# Fitting a minibinder to a bacterial MerR-type protein

The surface this binder covered was mostly helical, a mix of aromatic, aliphatic and charged side chains with a few loop residues among them. It belonged to a bacterial HTH merR-type domain-containing protein.

Target sequence: MTIKEVSEKYGITQDTLRYYERVGMIPPVTRTSSGIRNYNKNDLAWVQQSINMRNFLDRFDVQEVLKNNRLTSTQIIEDVFSLL

The starting minibinder, 70 residues long: PSFEERIEALIERNDVSGALDLLERNPGAPNALEYFRAIAARMRSEAEAAAVLRVLKMWFQPPEERRRRQ

This is the structural model for those sequences.
């Protein structure tokens, strides 16, 4: 899949896909001999994991979870790195 | 010293706050997730964990997506 097709499939921008690869949230994506990104099934699994992590972390922008005193920042961070 | 030398030194001396501050000043730094993992292994208080969480959440929200909300 091209980066454009992945962007449309997952509803995220091409810049976000490049950003995730740059910062290490997605391993280096499979490339053609000419250097063009060609996402294989493994690459797409990492894309989905990065989106899932963003959605998980967005729940903790909702301070209502923290108001219930059920979660600590320590527990959240430990959960993040267990999923990675 | 390079960014890599600076952040590795802060992590090695267990300076969680200093390492987070350096990451926050260098958005999009290559291999940032590895540095976050090393910092998380060294955090020793809920205050440090909250700081880690705050900066890590920013890194999963790319700048162009933040601009769309404004």
């Amino acid at each position: 899949m091209t980066i454009k097709e992945v962007s449309e499939k997952y509803g995220i921008t091409q810049d976000t896909l490049r950003y995730y690869e740059r910062v290490g949230m997605i391993p280096p994506v499979t490339r053609t001999s000419s250097g063009i990104r060609n996402y294989n099934k493994n690459d797409l699994a990492w894309v989905q994991q990065s989106i899932n992590m963003r959605n998980f972390l967005d729940r903790f922008d909702v301070q209502e979870v923290l108001k219930n005193n059920r979660l600590t920042s320590t527990q959240i961070i430990e959960d993040v790195f267990s999923l990675l | 010293p390079s960014f890599e030398e600076r952040i590795e030194a802060l992590i090695e001396r267990n300076d969680v706050s200093g390492a987070l501050d350096l990451l926050e000043r260098n958005p999009g730094a290559p291999n940032a997730l590895e540095y976050f993992r090393a910092i998380a292994a060294r955090m020793r208080s809920e205050a440090e964990a909250a700081a880690v969480l705050r900066v890590l959440k920013m890194w999963f929200q790319p700048p162009e997506e933040r601009r769309r909300r404004q």

All structures and binding outcomes here were computed, and none came from an experiment. Each variant was built on, and compared with, the best design so far, called the parent sequence.

## Helix 4 and its neighbouring loops

The first variant, A50T+W59I, changed the binder's helix 4. The starting design had no reliable placement on the target, so the contacts of Ala50 and Trp59 were unknown. Predicted binding got far better, and this became the parent sequence. Thr50 hydrogen-bonded to target Ser73, and the Ile59 backbone to target Tyr19. Removing a bulky tryptophan may have let the helix settle, though neither replacement was tried alone.

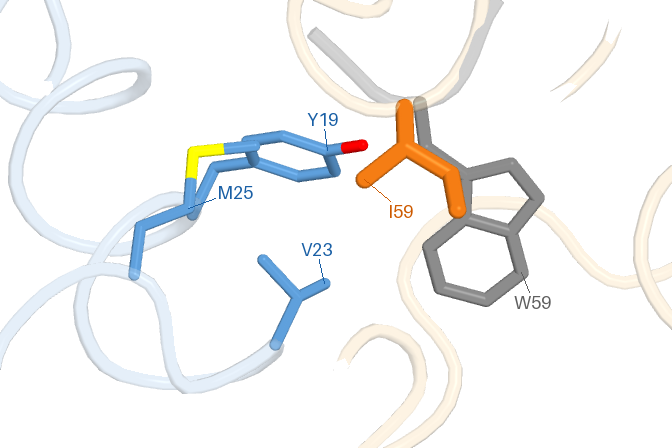
W59I near target Tyr19, Val23 and Met25, with the old side chain gray, the new one orange and target residues blue. Only one of the repeated predictions is pictured each time, with dashes for its possible hydrogen bonds; the text goes by what most predictions agree on, which may be fewer bonds.

Next came N31W+E34L+A49I. Binder Asn31 shared a backbone hydrogen bond with target Arg22, Glu34 grazed target Val23, and Ala49 rested on target Ser73. Modelled affinity seemed lower, and the variant was dropped. Trp31 kept the bond and added packing against target Gly24 and Pro28, so the contacts offered no clear explanation.

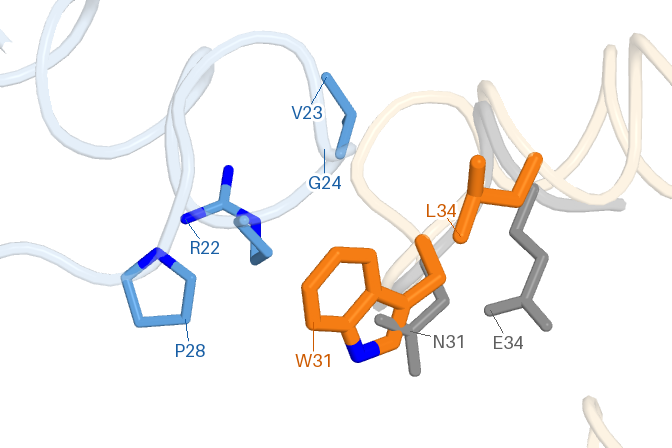
N31W and E34L beside target Arg22, Val23, Gly24 and Pro28.

L56Q+E65Q replaced Leu56, which lay against target Leu57 and Val80, and Glu65, which formed a salt bridge with target Arg54. The pair made the predicted interaction far weaker, leaving no dependable bound arrangement. A polar glutamine probably suited that greasy patch poorly, although losing the charge could also have mattered.

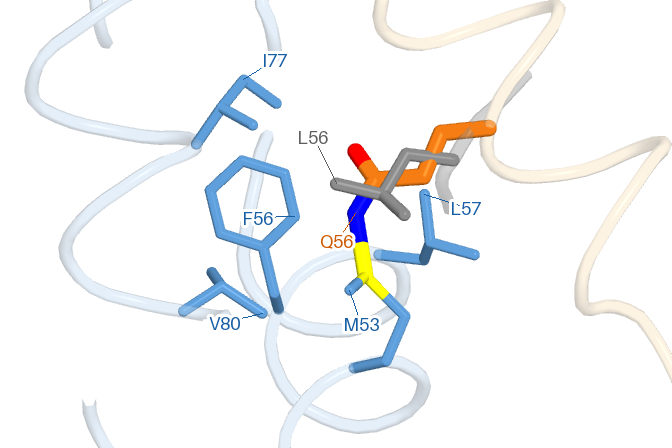
L56Q among target Met53, Phe56, Leu57, Ile77 and Val80.

In L53Y, tyrosine replaced a leucine that touched target Ile76 and Ile77. The variant was predicted to bind about equally well and was not kept. Tyr53 reached target Leu57, Phe60, Val62, Ile76 and Val80, so there was apparently room for a ring but no net reward for it.

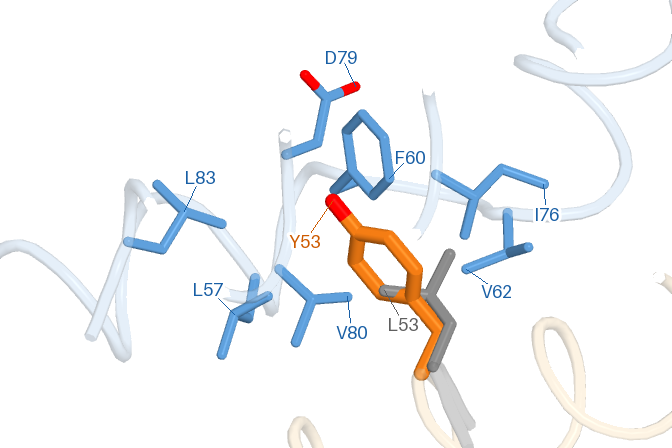
L53Y with target residues including Leu57, Phe60, Val62, Ile76 and Val80.

Before A29W+T50M+P62V, binder Ala29 brushed target Arg22 and Val23, Thr50 bonded to target Ser73, and Pro62 sat against target Thr16 and Arg54. Predicted affinity went down. Trp29 still made only glancing contact, Met50 met target Leu66, and Val62 retained only target Thr16. A large hydrophobic ring left with little to cover may have been one cost.

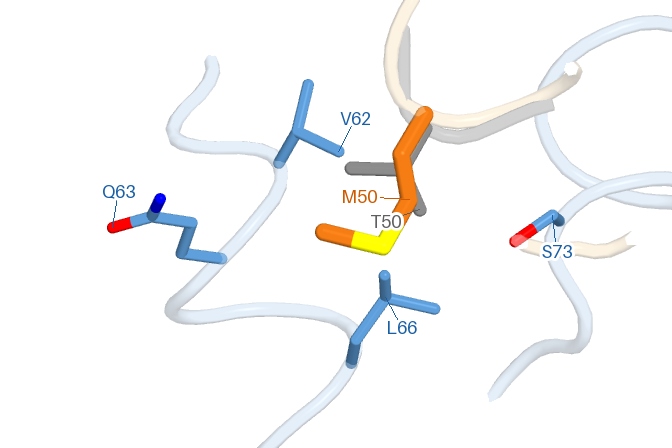
T50M near target Val62, Gln63, Leu66 and Ser73.

T50A+Q61Y+P62T revisited Thr50 and Pro62 and also changed Gln61, which scarcely reached target Tyr19. The computed result was a likely tighter binder, which became the parent sequence. Tyr61 lay against target Arg54 and Asp58, hydrogen-bonding to the latter, while Thr62 met target Thr16 and Tyr19. Tyrosine offers both a flat face for arginine and a hydroxyl for aspartate, which may have helped. The bond from Thr50 appeared dispensable.

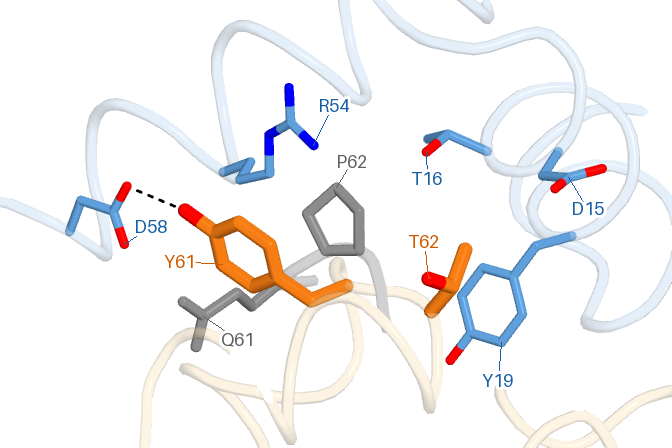
P62T and Q61Y with target Asp15, Thr16, Tyr19, Arg54 and Asp58.

## The hydrophobic middle and its edges

A49P+L56D+F60L altered Ala49, on target Ser73, and Leu56, on target Leu57 and Val80. It also replaced binder Phe60, which nestled among target Met25, Ser50, Met53, Arg54 and Leu57 with its backbone bonded to target Tyr20. Predicted binding got far worse, and the binder could not be placed reliably. A proline in a helix, a buried charge and a missing ring were all plausible causes.

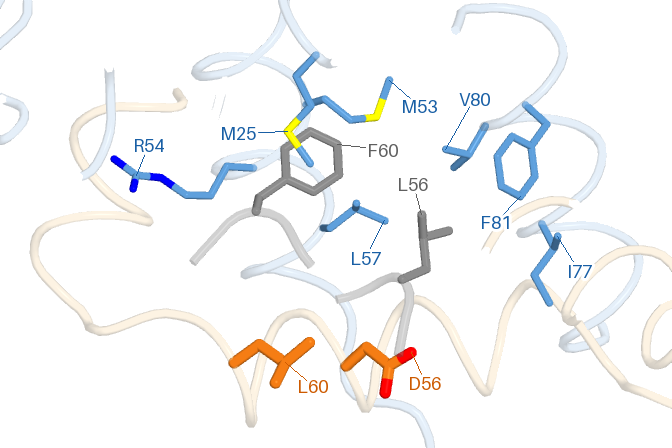
F60L and L56D, laid onto the earlier design's pose, near target Met25, Met53, Arg54, Leu57 and Val80.

R37Y+A49L+I59V changed Arg37, which leaned on target Phe81, Ala49, beside target Ser73, and Ile59, which touched target Met25 and bonded to target Tyr19. Modelled affinity appeared far lower. With no trustworthy complex to inspect, the loss could not be traced to any one replacement.

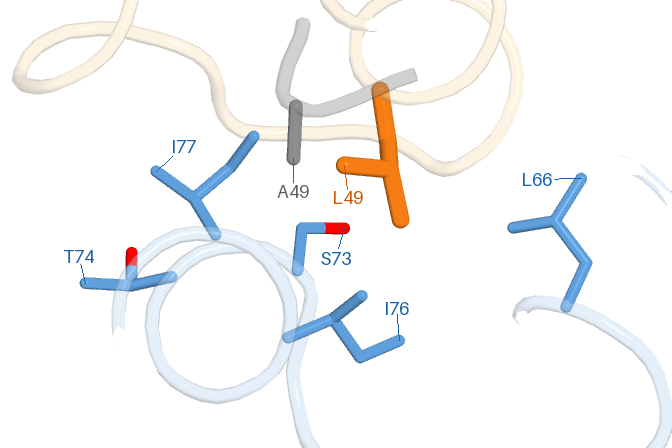
A49L near target Leu66, Ser73, Thr74, Ile76 and Ile77.

G28D+V52Q+T62S involved Gly28, whose backbone bonded to target Arg22, Val52, which touched target Ile77, and Thr62, on target Thr16 and Tyr19. Together they made the computed interaction far weaker, with no settled binding position. Polar glutamine facing an isoleucine may have contributed.

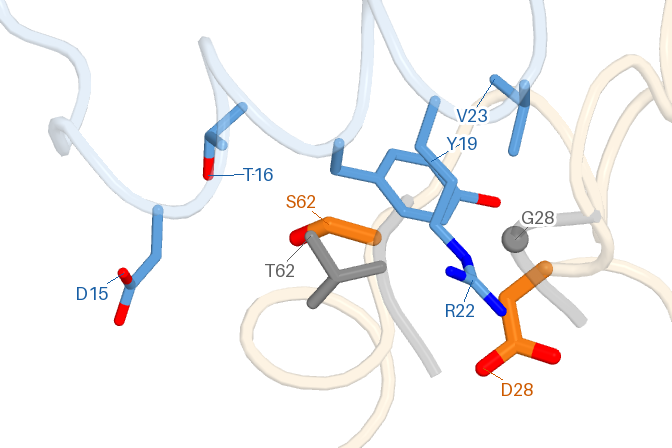
G28D and T62S with target Asp15, Thr16, Tyr19, Arg22 and Val23.

A40W+F60L enlarged Ala40, next to target Phe81, and shrank binder Phe60 in its pocket around target Met53. The variant was expected to bind far worse. Trp40 added target Thr74 and Ile77, but Leu60 lost target Ser50 and Arg54 and the bond to target Tyr20. Leucine may have underfilled the pocket, or tryptophan may have crowded out binder Met43, which lost its packing.

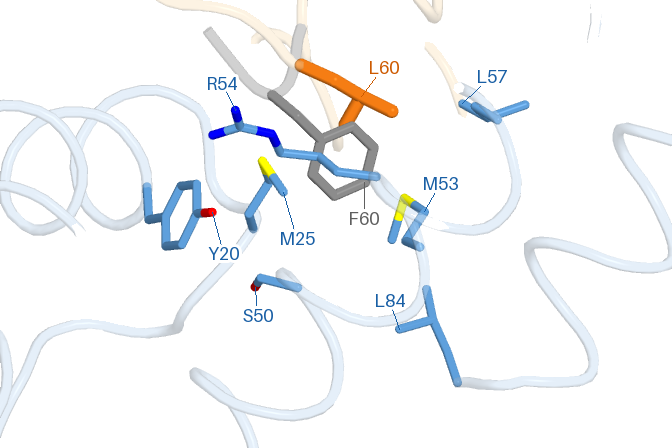
F60L among target Tyr20, Met25, Ser50, Met53, Arg54, Leu57 and Leu84.

G28D then appeared alone, at the glycine bonded to target Arg22. Predicted affinity fell steeply. Asp28 kept that bond and touched target Tyr19, but binder Ile59 lost target Met25, and binder Phe60 lost target Tyr20 and Ser50. A carboxylate is a poor partner for an aromatic face, and it may have nudged the binder out of position.

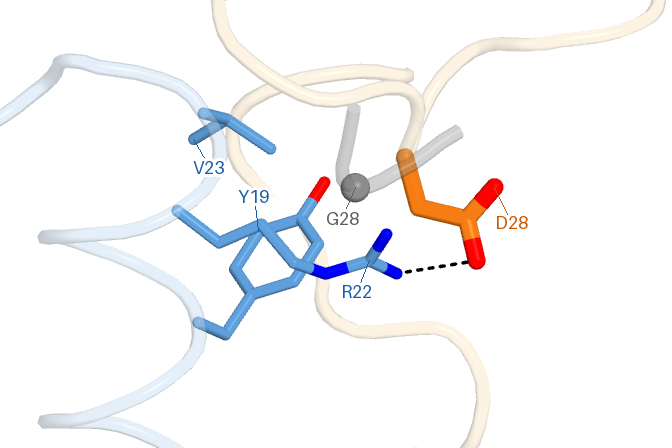
G28D beside target Tyr19, Arg22 and Val23.

F36V+R37A+K57L replaced Phe36 and Arg37, both against target Phe81, and Lys57, which hydrogen-bonded to the backbone of target Leu57 and Phe60. The prediction was a much looser binder with no credible placement. Smaller side chains probably uncovered target Phe81, and a leucine side chain cannot donate lysine's hydrogen bonds.

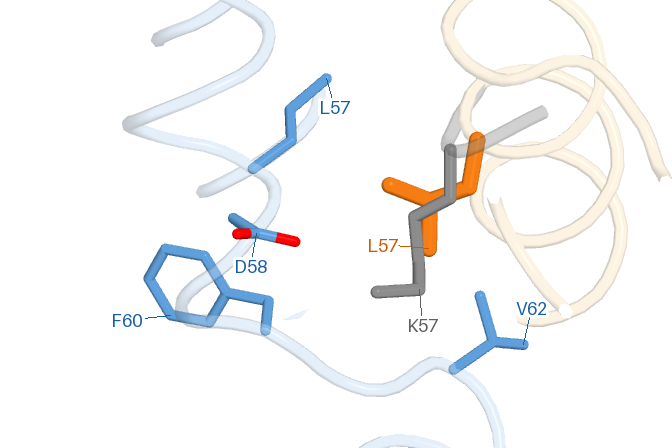
K57L near target Leu57, Asp58, Phe60 and Val62.

## Around target Thr16, Tyr19 and Asp58

In the unchanged parent sequence, Asn31 bonded to the backbone of target Arg22, Thr62 touched target Thr16 and Tyr19, and Arg69 formed a salt bridge with target Asp58. With N31I+T62K+R69K, predicted binding got far worse, and no convincing complex emerged. A long lysine may have fitted badly in threonine's place, but its effect was not isolated.

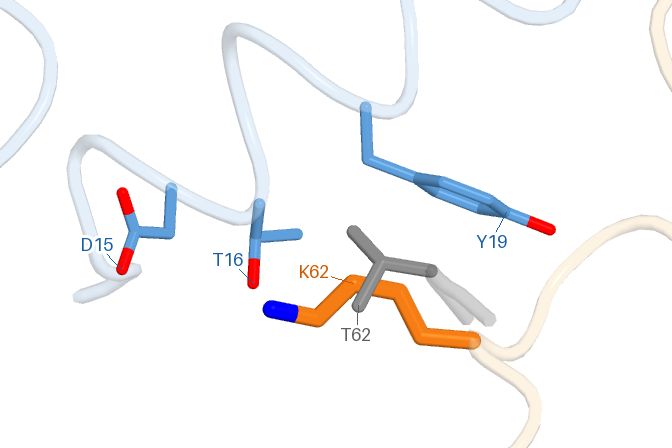
T62K beside target Asp15, Thr16 and Tyr19.

A40H+T62S changed that same threonine and Ala40, the neighbour of target Phe81. Computed affinity seemed lower. His40 gained a hydrogen bond to target Thr74, and Ser62 one to target Thr16, but binder Met43 lost target Thr74 and Ile77, as it had alongside Trp40. The new polar bonds apparently did not repay the lost packing.

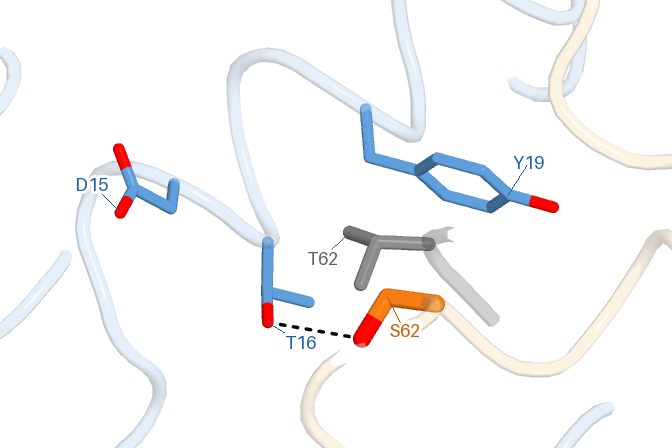
T62S beside target Asp15, Thr16 and Tyr19.

F60L+Y61L exchanged the binder's adjacent rings, Phe60 in the pocket and Tyr61 on target Arg54 and Asp58, for leucines. This made the modelled interaction far weaker. Leu60 packed only against target Met25 and Leu57, and Leu61 no longer reached target Asp58. Both formed new backbone hydrogen bonds, which presumably could not stand in for the aromatic side chains.

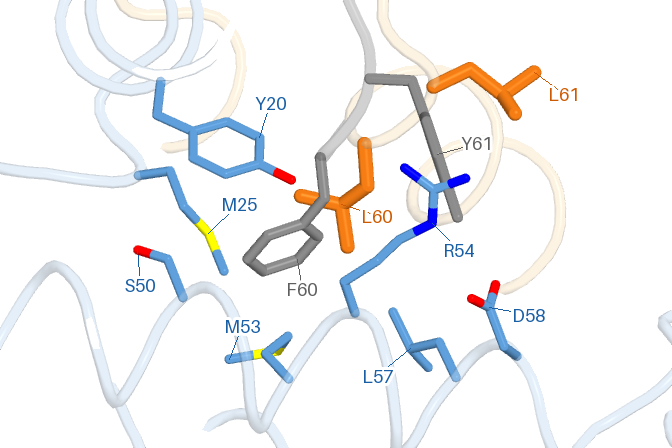
F60L and Y61L with target Tyr20, Met25, Ser50, Met53, Arg54, Leu57 and Asp58.

I59Y+Y61L paired the same Tyr61 replacement with a change to Ile59, which lay on target Met25. The variant was predicted to bind far worse. Tyr59 packed against target Val23 instead, and Leu61 only skimmed target Tyr19 and Arg54. Both the lost bond to target Asp58 and the extra bulk at binder position 59 could have hurt.

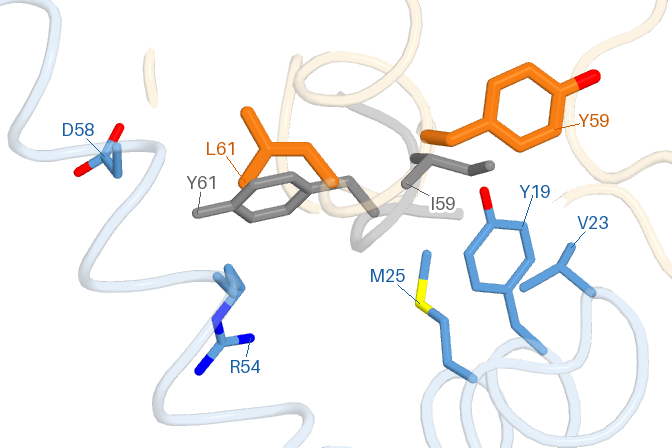
I59Y and Y61L near target Tyr19, Val23, Met25, Arg54 and Asp58.

## Helix 3 and the binder's loops

F36L changed only Phe36, a partner of target Phe81. Predicted affinity went down sharply. Leu36 still touched that ring, yet binder Lys57, Ile59 and Phe60 all lost contacts. The aromatic pairing may therefore have helped position the rest of the interface.

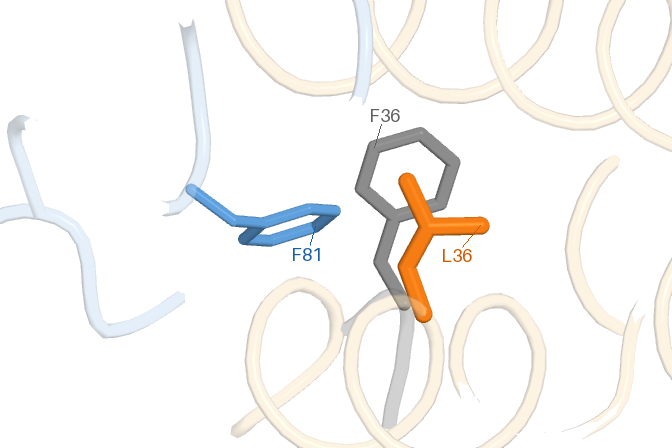
F36L against target Phe81.

G28W returned to the glycine whose backbone bonded to target Arg22. The binder was computed to be likely tighter and became the parent sequence. Trp28 kept the bond and lay against target Tyr19 and Arg22, while binder Pro30 also met that arginine. Unlike aspartate, a broad, uncharged indole probably gave those side chains a good surface to rest on.

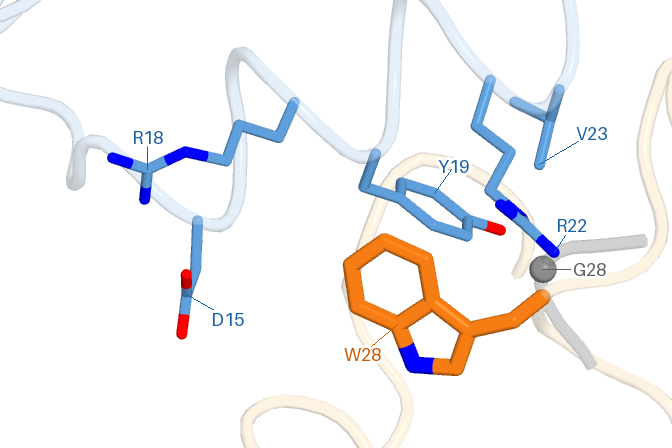
G28W with target Asp15, Arg18, Tyr19, Arg22 and Val23.

W28D+F60P replaced that tryptophan and the binder's pocket residue, Phe60. Predicted binding got worse, so the parent sequence stood. Asp28 touched only target Tyr19, and Pro60 lost target Tyr20, Ser50, Met53 and Leu84. Reduced packing at either site could have explained the drop.

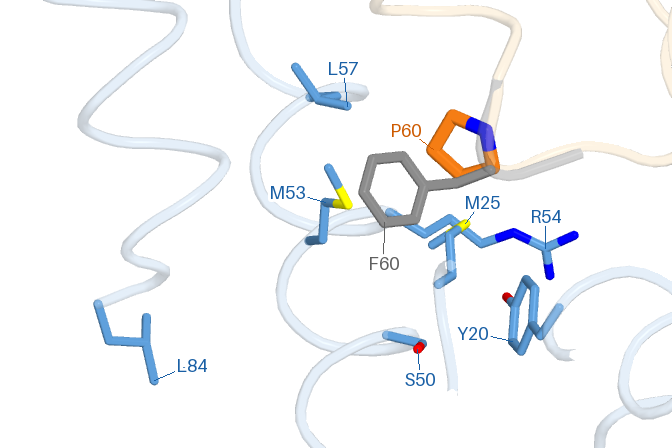
F60P among target Tyr20, Met25, Ser50, Met53, Arg54, Leu57 and Leu84.

## The whole interface

The best design carried G28W+W59I+Q61Y+P62T, with position 50 back at alanine. It had a confidently modelled interface and was predicted to bind far better than the start.

Its sequence: PSFEERIEALIERNDVSGALDLLERNPWAPNALEYFRAIAARMRSEAEAAAVLRVLKMIFYTPEERRRRQ

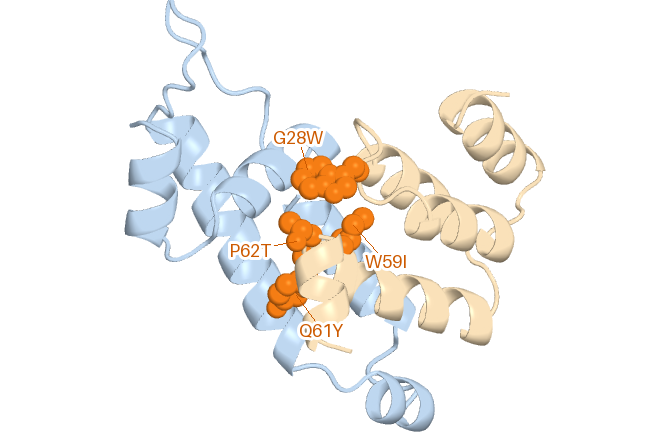
The final complex, with the target pale blue, the binder pale orange and side chains that differ from the start as orange spheres.

The predictions favored aromatic binder residues: Trp28 against target Tyr19 and Arg22, Phe36 against target Phe81, Phe60 in the pocket around target Met53, and Tyr61 at target Arg54 and Asp58. Single replacements supported the first two, while the others rested on combined changes.

With the same caution, they favored aliphatic side chains at binder positions 52, 56 and 59, a small residue at 40, threonine at 62, and Lys57 and Arg69 for polar contacts. Position 53 accepted leucine or tyrosine. They disfavored aspartate at binder position 28, polar residues on the hydrophobic face of helix 4, and leucine in place of the interface rings.